The surface this binder covers on ribonuclease VapC, from Verrucomicrobiota, consists of several helical segments and a short loop, with aromatic and aliphatic side chains lying among charged ones. The binder is a nanobody (VHH) of 116 residues, numbered sequentially along the chain rather than by an antibody scheme. All structures here, and all verdicts on whether a mutation helps, hurts or does nothing, come from computation rather than measurement.

Target sequence: MPAFLLDTNVLSEIRKGPSRAQPEVWQWWLAMKDQPLFLSVMTLGEIRKGIDRIASRDQPQALLLERWLEEVKESFKAQLIDITPAIAERWGRLQAIRVLPEVDALLASTALHHDLTLVTRNEVDFDGLGVRVLNPFLKG

Starting nanobody: EVKLVESGGGLVQPGGSLRLSCAASGSTFIFNFMGWYRQTPGKQRDLVADISIDGDPGYGDSVKGRFTISRDNTKNTVYLQMNSLKPEDTAVYYCYGLRLFKRIYWGQGTQVTVSS

Co-folded model of the target and the binder:
């Protein structure tokens, strides 16, 4: 049974809903939403960063994103994966091979440690790292 | 228990208008999306329109320009103004409320019939 680790871009696209999300991503999510789907705790951090960066410019939108963040935390609960010492060591080994943005490397390390498929629009960024990658943004 | 209750369906002549409403009761949350699908006998439900919690609407191609969706988050209610109705708009219209990563909530449906 396949299990998936979603990155922030995939999660944000799904948030757009059936009429606005890219159809390939929406159809992928509808087909997979009952399968084991996971998030890294770092995805919560990325969402929080995005909220706080717009809070002074667009408080109403920031408040709506706050509600969304709380819903994500409630929905994923035990499917939120912590950065453990083992994952941190994998991250170090990965970064020795190839320098990636730190969150991307943590996502790849999390997926490798838990034998998950990383779902991302940036599949090329992970070439050669031994992680399985799926890009639902690609057309058919 | 969350319930979605549609109103405003009925029989109308081609070129006419109808306004559908759908109110959510029993909800302690605001849906990420509310909207409408329609279904004719023997076919799958087709997206008519939806609207995000932020008020951003989306429309199916066959209704774009003729239908307008809106929502009132304080009443947890979604509205569909249907203008220039055609016989092919005849269907059961289902309200839905989407709570991402939880579930999709559906109303019982309301019949819209466009016939001379």
């Amino acid at each position: 049974m396949p299990a998936f680790l979603l990155d922030t871009n995939v999660l944000s696209e799904i948030r757009k809903g059936p009429s606005r999300a890219q159809p390939e991503v929406w159809q992928w999510w509808l087909a997979m939403k009952d399968q084991p789907l996971f998030l890294s705790v770092m995805t919560l951090g990325e969402i929080r960063k995005g909220i706080d960066r717009i809070a002074s410019r667009d408080q109403p939108q920031a408040l709506l994103l706050e509600r969304w963040l709380e819903e994500v935390k409630e929905s994923f609960k035990a499917q939120l994966i912590d950065i453990t010492p083992a994952i941190a060591e994998r991250w170090g080994r990965l970064q020795a091979i190839r320098v990636l943005p730190e969150v991307d490397a943590l996502l790849a390390s999390t997926a490798l440690h838990h034998d998950l498929t990383l779902v991302t629009r940036n599949e090329v960024d992970f070439d050669g790292l031994g992680v399985r990658v799926l890009n639902p943004f690609l057309k058919g | 228990e969350v319930k979605l209750v549609e109103s405003g369906g009925g029989l109308v002549q081609p070129g006419g208008s109808l306004r559908l409403s759908c109110a959510a009761s029993g909800s302690t949350f605001i849906f990420n999306f509310m909207g409408w699908y329609r279904q004719t006998p023997g076919k799958q439900r087709d997206l008519v329109a939806d609207i995000s919690i932020d008020g951003d609407p989306g429309y199916g191609d066959s209704v774009k320009g003729r239908f307008t969706i809106s929502r009132d988050n304080t009443k947890n209610t979604v509205y569909l103004q249907m203008n220039s109705l055609k016989p092919e708009d005849t269907a059961v219209y289902y309200c839905y409320g989407l709570r991402l990563f939880k579930r999709i909530y559906w109303g019982q449906g309301t019949q819209v019939t466009v016939s001379s």

Each variant is built on the incumbent, the best design so far, and compared with it. Mutated residues are always the binder's.

Q: In CDR1, F33 packs against target K16 and G17. What does F33L do?

A: Predicted binding is about the same, so the incumbent stays. Leucine rests on target G17 and P18, and binder I30 picks up target R67. An aromatic ring seems unnecessary here.

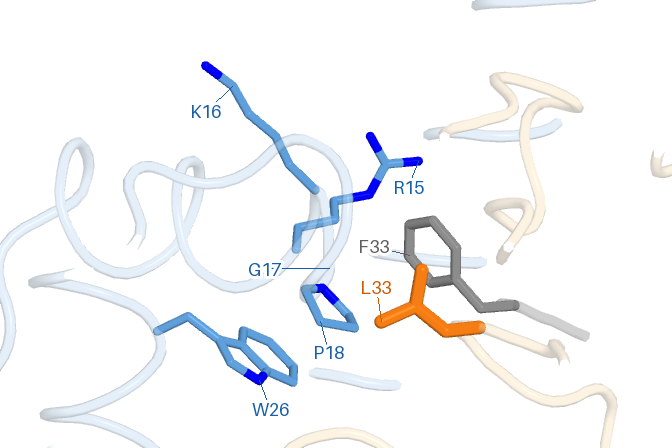
F33L beside target R15 to P18 and W26, with the old side chain gray, the new one orange and target residues blue, as in all close-ups. Throughout, dashed lines are the polar contacts of just the one model drawn; the text goes by what most predictions agree on, which may be fewer bonds.

Q: D50 in CDR2 packs on target P18 and hydrogen-bonds to S19, D54 in the same loop grazes target L64, and L100 in CDR3 lies against target W26. How do D50L, D54W and L100Y fare together?

A: The variant is inferior by the score and is dropped. It has no reliably modelled pose. Leucine cannot keep the side-chain hydrogen bond to S19, but any of the three mutations could be responsible.

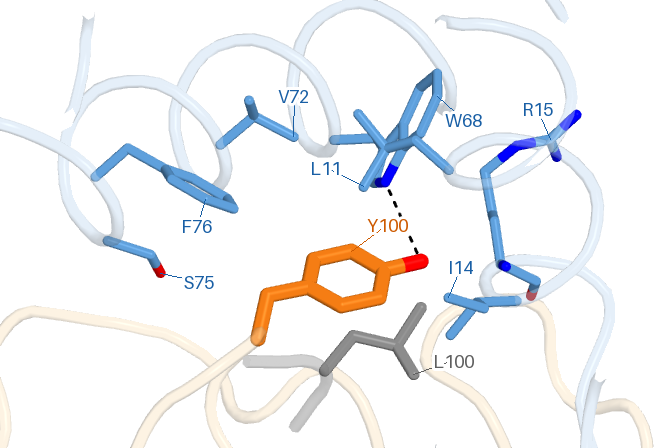
L100Y with target L11, I14, R15, W68, V72, S75 and F76.

Q: What if F33, on target K16 and G17, is mutated by F33M?

A: The score is essentially level, and the incumbent remains. Methionine keeps both contacts, while binder I30 reaches target R67 and binder F101 reaches target L6 and L37. A flexible hydrophobic chain apparently serves as well as the ring.

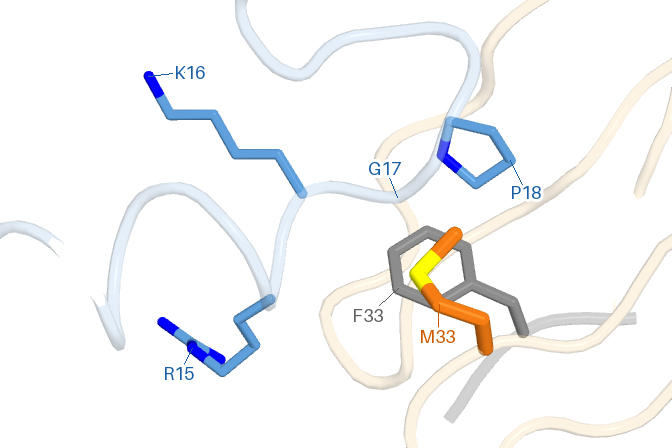
F33M with target R15, K16, G17 and P18.

Q: D50 touches target P18 and hydrogen-bonds to S19. What follows from D50I alone?

A: It is predicted to destabilize the complex and is set aside. Its placement on the target is uncertain. Isoleucine is branched and nonpolar, so the likely cost is the hydrogen bond to S19, perhaps along with a poorer fit.

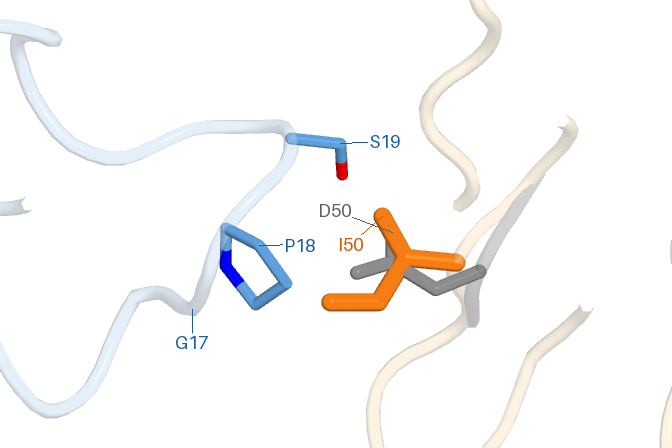
D50I, laid onto the earlier design's pose, with target G17, P18 and S19.

Q: In CDR2, the backbone of P57 hydrogen-bonds to target R20, and G58 brushes S19. R99 in CDR3 just reaches target E71. What comes of P57W, G58I and R99Y?

A: Predicted binding is weaker, and none is kept. No dependable pose emerges. Replacing proline and glycine with bulky residues may reshape CDR2, though the arginine's loss could also matter.

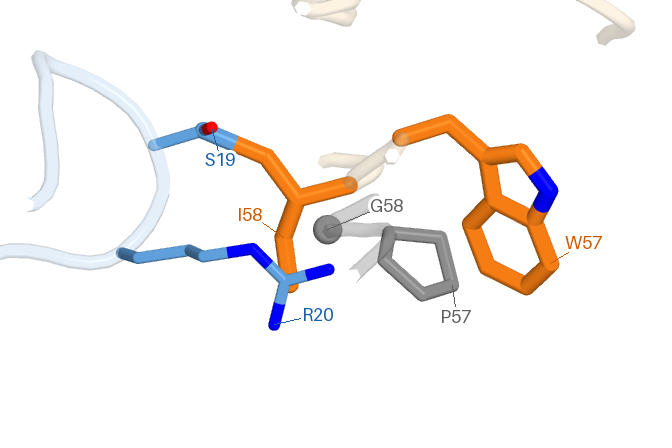
G58I and P57W with target S19 and R20.

Q: F33Y adds a hydroxyl to the ring that lies on target K16 and G17. Does that matter?

A: Predicted binding hardly moves, so F33 stays. Tyrosine hydrogen-bonds to the backbone of target R15 and K16 and packs on K16 to P18. These extra bonds may merely replace ones made with water.

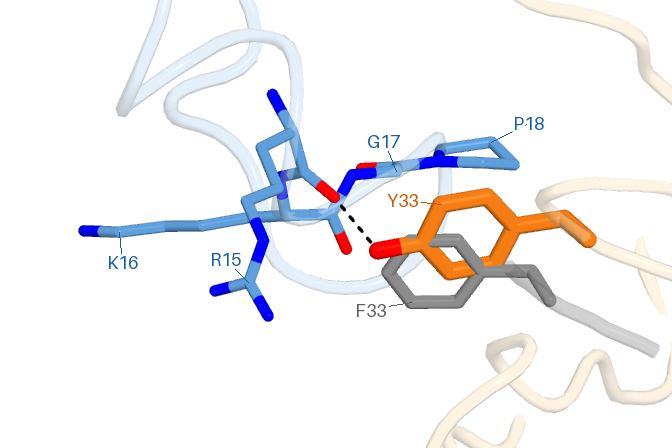
F33Y with target R15, K16, G17 and P18.

Q: F101 in CDR3 sits among target L11, I14, W29 and F76. What is the effect of F101Y?

A: This variant is predicted to bind far more tightly and becomes the incumbent. The ring packs on target L11, I14, S75 and F76, and the residue now hydrogen-bonds to W68 and the backbone of L11. Tyrosine probably suits this largely hydrophobic pocket because it fills the space while satisfying polar groups within it.

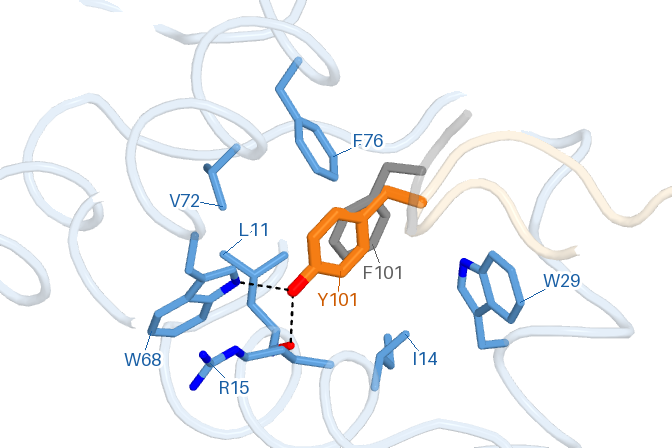
F101Y with target L11, I14, R15, W29, W68, V72 and F76.

Q: D50 now packs on target P18 and S19, hydrogen-bonding to both the side chain and backbone of S19. The backbone of P57 bonds to target R20, and I104 in CDR3 rests on target W29. How do D50Q, P57D and I104M compare?

A: The combination is inferior by the score and is discarded. Q50 bonds to the backbone of target K16 and S19 but misses the serine side chain, while D57 keeps the R20 bond. M104 only skims target W26 and L30. Binder F33 gains target R15, but binder L98 leaves W29. Looser packing on W29 or the altered bonding to S19 could explain the decline.

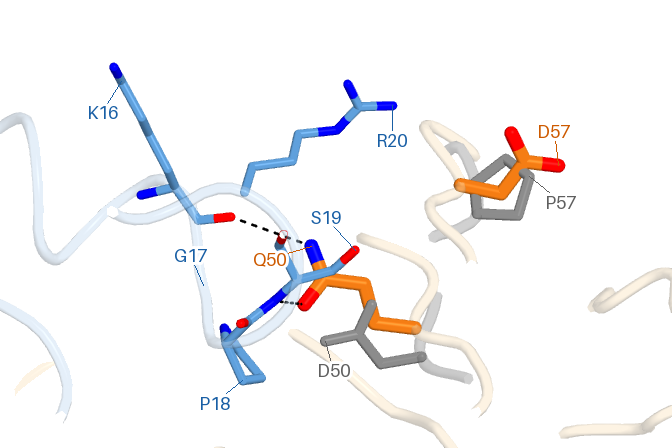
D50Q and P57D with target K16 to R20.

Q: In the incumbent, D54 forms a salt bridge with target R67. What happens with D54Y?

A: The prediction is much as before, and the incumbent holds. Tyrosine gives up the bridge and packs on target L64, apparently an even trade.

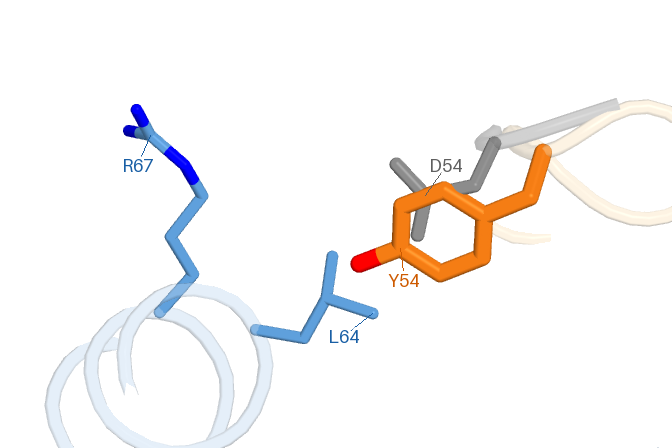
D54Y with target L64 and R67.

Q: L100 now packs against target I14, R15 and E71. Where does L100D lead?

A: Predicted binding is far weaker, so leucine stays. Aspartate makes only glancing contact with target S75. Binder Y101 loses its bond to the L11 backbone and its packing on S75, and binder L98 loses target W29. New contacts, Y101 with target R15 and binder K102 with target F76, do not compensate. A short, charged side chain probably suits neither hydrophobic I14 nor acidic E71, and seems to unsettle neighbouring CDR3 residues.

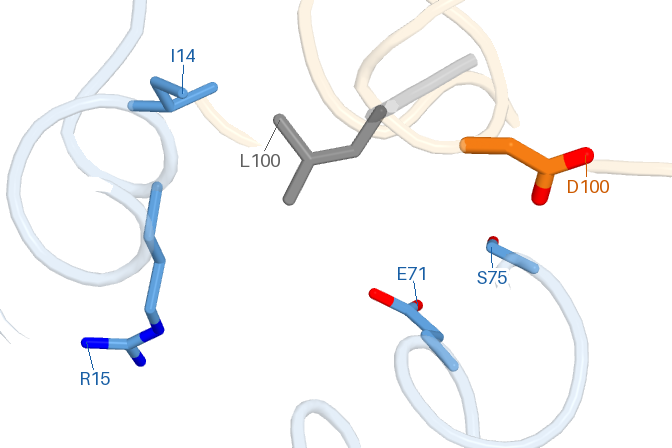
L100D with target I14, R15, E71 and S75.

Q: D54E lengthens the acid that pairs with target R67. What is the result?

A: The two designs score about alike, and D54 is retained. Glutamate keeps the salt bridge and adds packing on target L64. As with tyrosine, the outcome suggests a tolerant position.

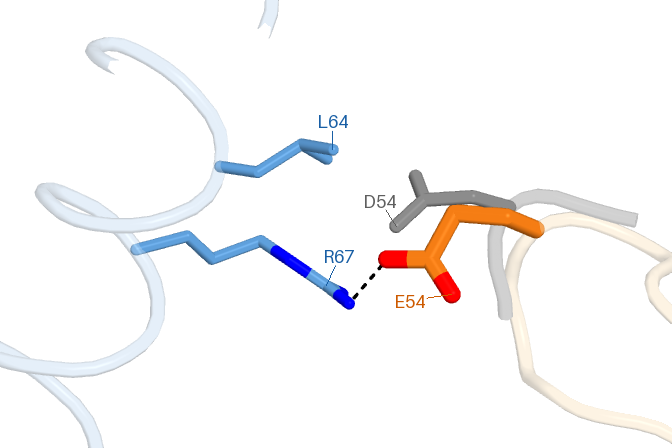
D54E with target L64 and R67.

Q: N32 in CDR1 hydrogen-bonds to target E71, I53 in CDR2 has no consistent target contact, and Y96 in CDR3 packs on target P18. What do N32D, I53K and Y96F do together?

A: They are predicted to stabilize the complex, and all three pass into the new incumbent. K53 forms a salt bridge with E71, F96 stays on P18, and binder framework residue Y37 gains a hydrogen bond to target W26. D32, however, puts a negative charge near E71. The new bridge may outweigh that repulsion, but no mutation is tested alone, so none can take the credit.

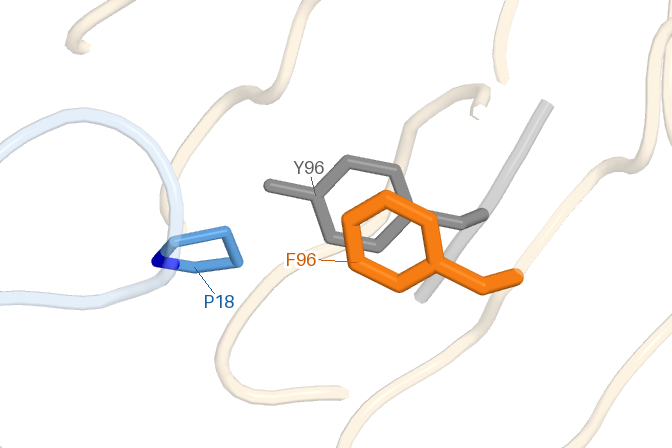
Y96F with target P18.

Q: In CDR3, L98 lies on target W26 and W29, and L100 on I14 and R15. Y101 packs on target L11, I14, V72, S75 and F76, bonding to W68 and the L11 backbone. What about L98I, L100T and Y101K?

A: The variant is far inferior by the score and is rejected. I98 keeps both tryptophans and adds target P18, but T100 scarcely meets S75, and K101 retains only S75 and F76. Binder I104 gains target W29, while binder K102 loses S75. The lost contacts at 100 and 101 are the likeliest cause, though their shares cannot be separated.

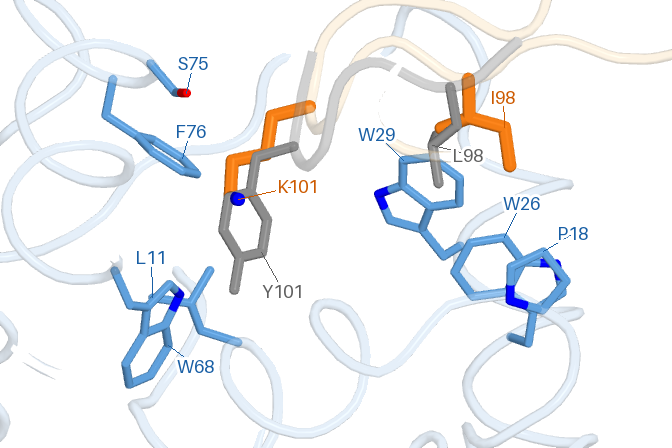
Y101K and L98I with target L11, P18, W26, W29, W68, S75 and F76.

Q: D50 holds target P18 and S19, D56 in CDR2 lightly touches target R20, and Y101 fills its pocket by L11 and W68. How does the design respond to D50T, D56G and Y101T?

A: It is predicted to bind much more weakly, and the incumbent stands. With no trustworthy pose, there are no new contacts to read. Altering two hydrogen-bonding sites at once may leave too little to hold the nanobody in place.

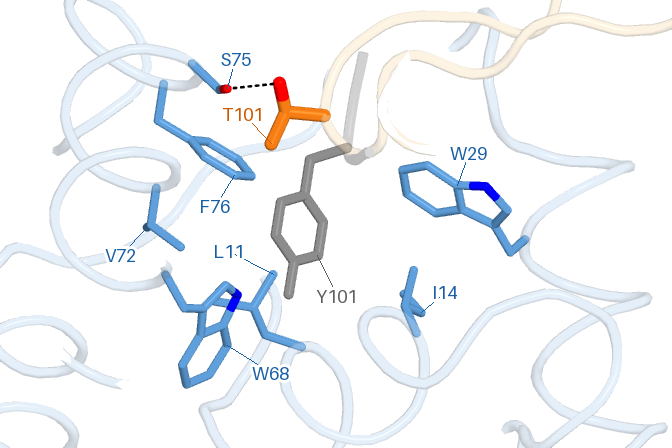
Y101T with target L11, I14, W29, W68, V72, S75 and F76.

Q: D32 sits near the like charge of target E71, D50 bonds to target S19, and Y59 in CDR2 grazes that same serine. What do D32Q, D50L and Y59R bring?

A: Predicted binding is far weaker, so none is carried forward. The pose is again unresolved. Any relief from removing the charge at 32 is masked, plausibly by the loss of D50, which would fit the result for D50I.

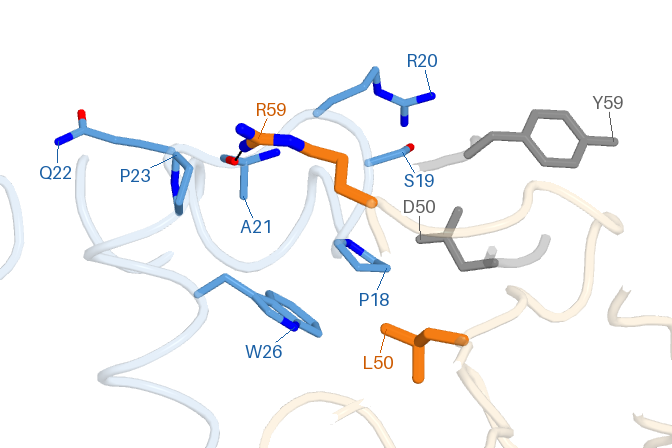
D50L and Y59R with target P18 to P23 and W26.

Q: Y101 bonds to target W68 and the L11 backbone, with its ring among L11, I14, V72, S75 and F76. What does Y101T do by itself?

A: It is predicted to destabilize the complex, and tyrosine stays. Threonine hydrogen-bonds to target S75 and packs on F76, but appears too short to reach L11 and W68. The decline is smaller than when D50T and D56G accompany it, suggesting that one or both add to the harm.

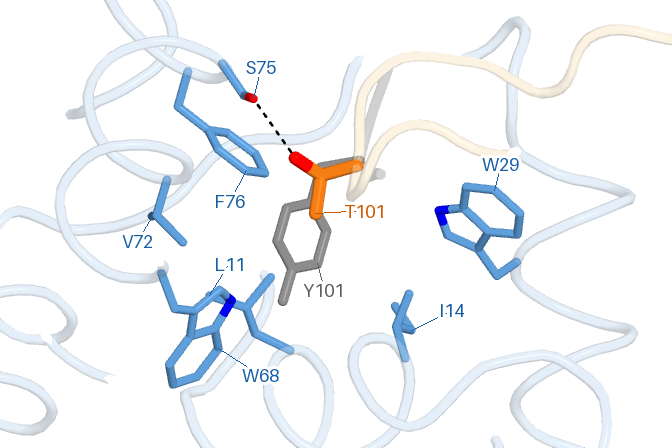
Y101T with target L11, I14, W29, W68, V72, S75 and F76.

The best design overall carries N32D, I53K, Y96F and F101Y. It is predicted to bind far more tightly than the start, and its interface is modelled with confidence.

Final nanobody: EVKLVESGGGLVQPGGSLRLSCAASGSTFIFDFMGWYRQTPGKQRDLVADISKDGDPGYGDSVKGRFTISRDNTKNTVYLQMNSLKPEDTAVYYCFGLRLYKRIYWGQGTQVTVSS

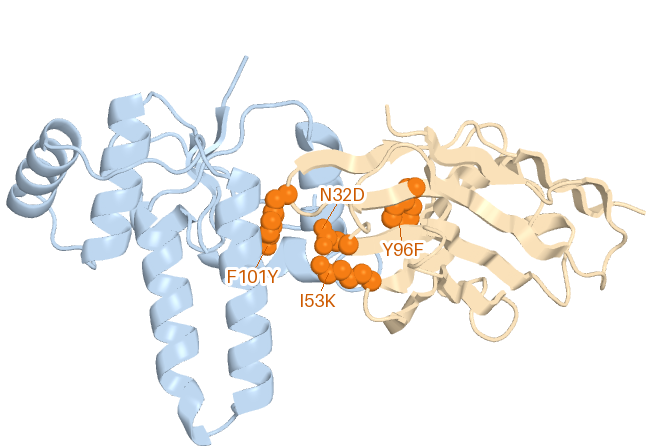
The whole final complex, with the target pale blue, the binder pale orange and side chains that differ from the start as orange spheres.

For this target, the predictions favor above all a tyrosine at binder position 101, packing among target L11, I14, V72 and F76 while hydrogen-bonding to W68 and the L11 backbone. Beside it, they favor leucine at 100 against target I14 and R15, and aspartate at 50 to bond with target S19. The best design also places hydrophobic side chains at 96 and 98, on target P18 and the W26 and W29 pair, and a lysine at 53 opposite target E71, although these are not tested singly. Positions 33 and 54 accept every replacement tried without predicted gain. The changes to avoid are a small side chain at 101, an acid at 100 and a nonpolar residue at 50, with bulky replacements at 57 and 58 also suspect.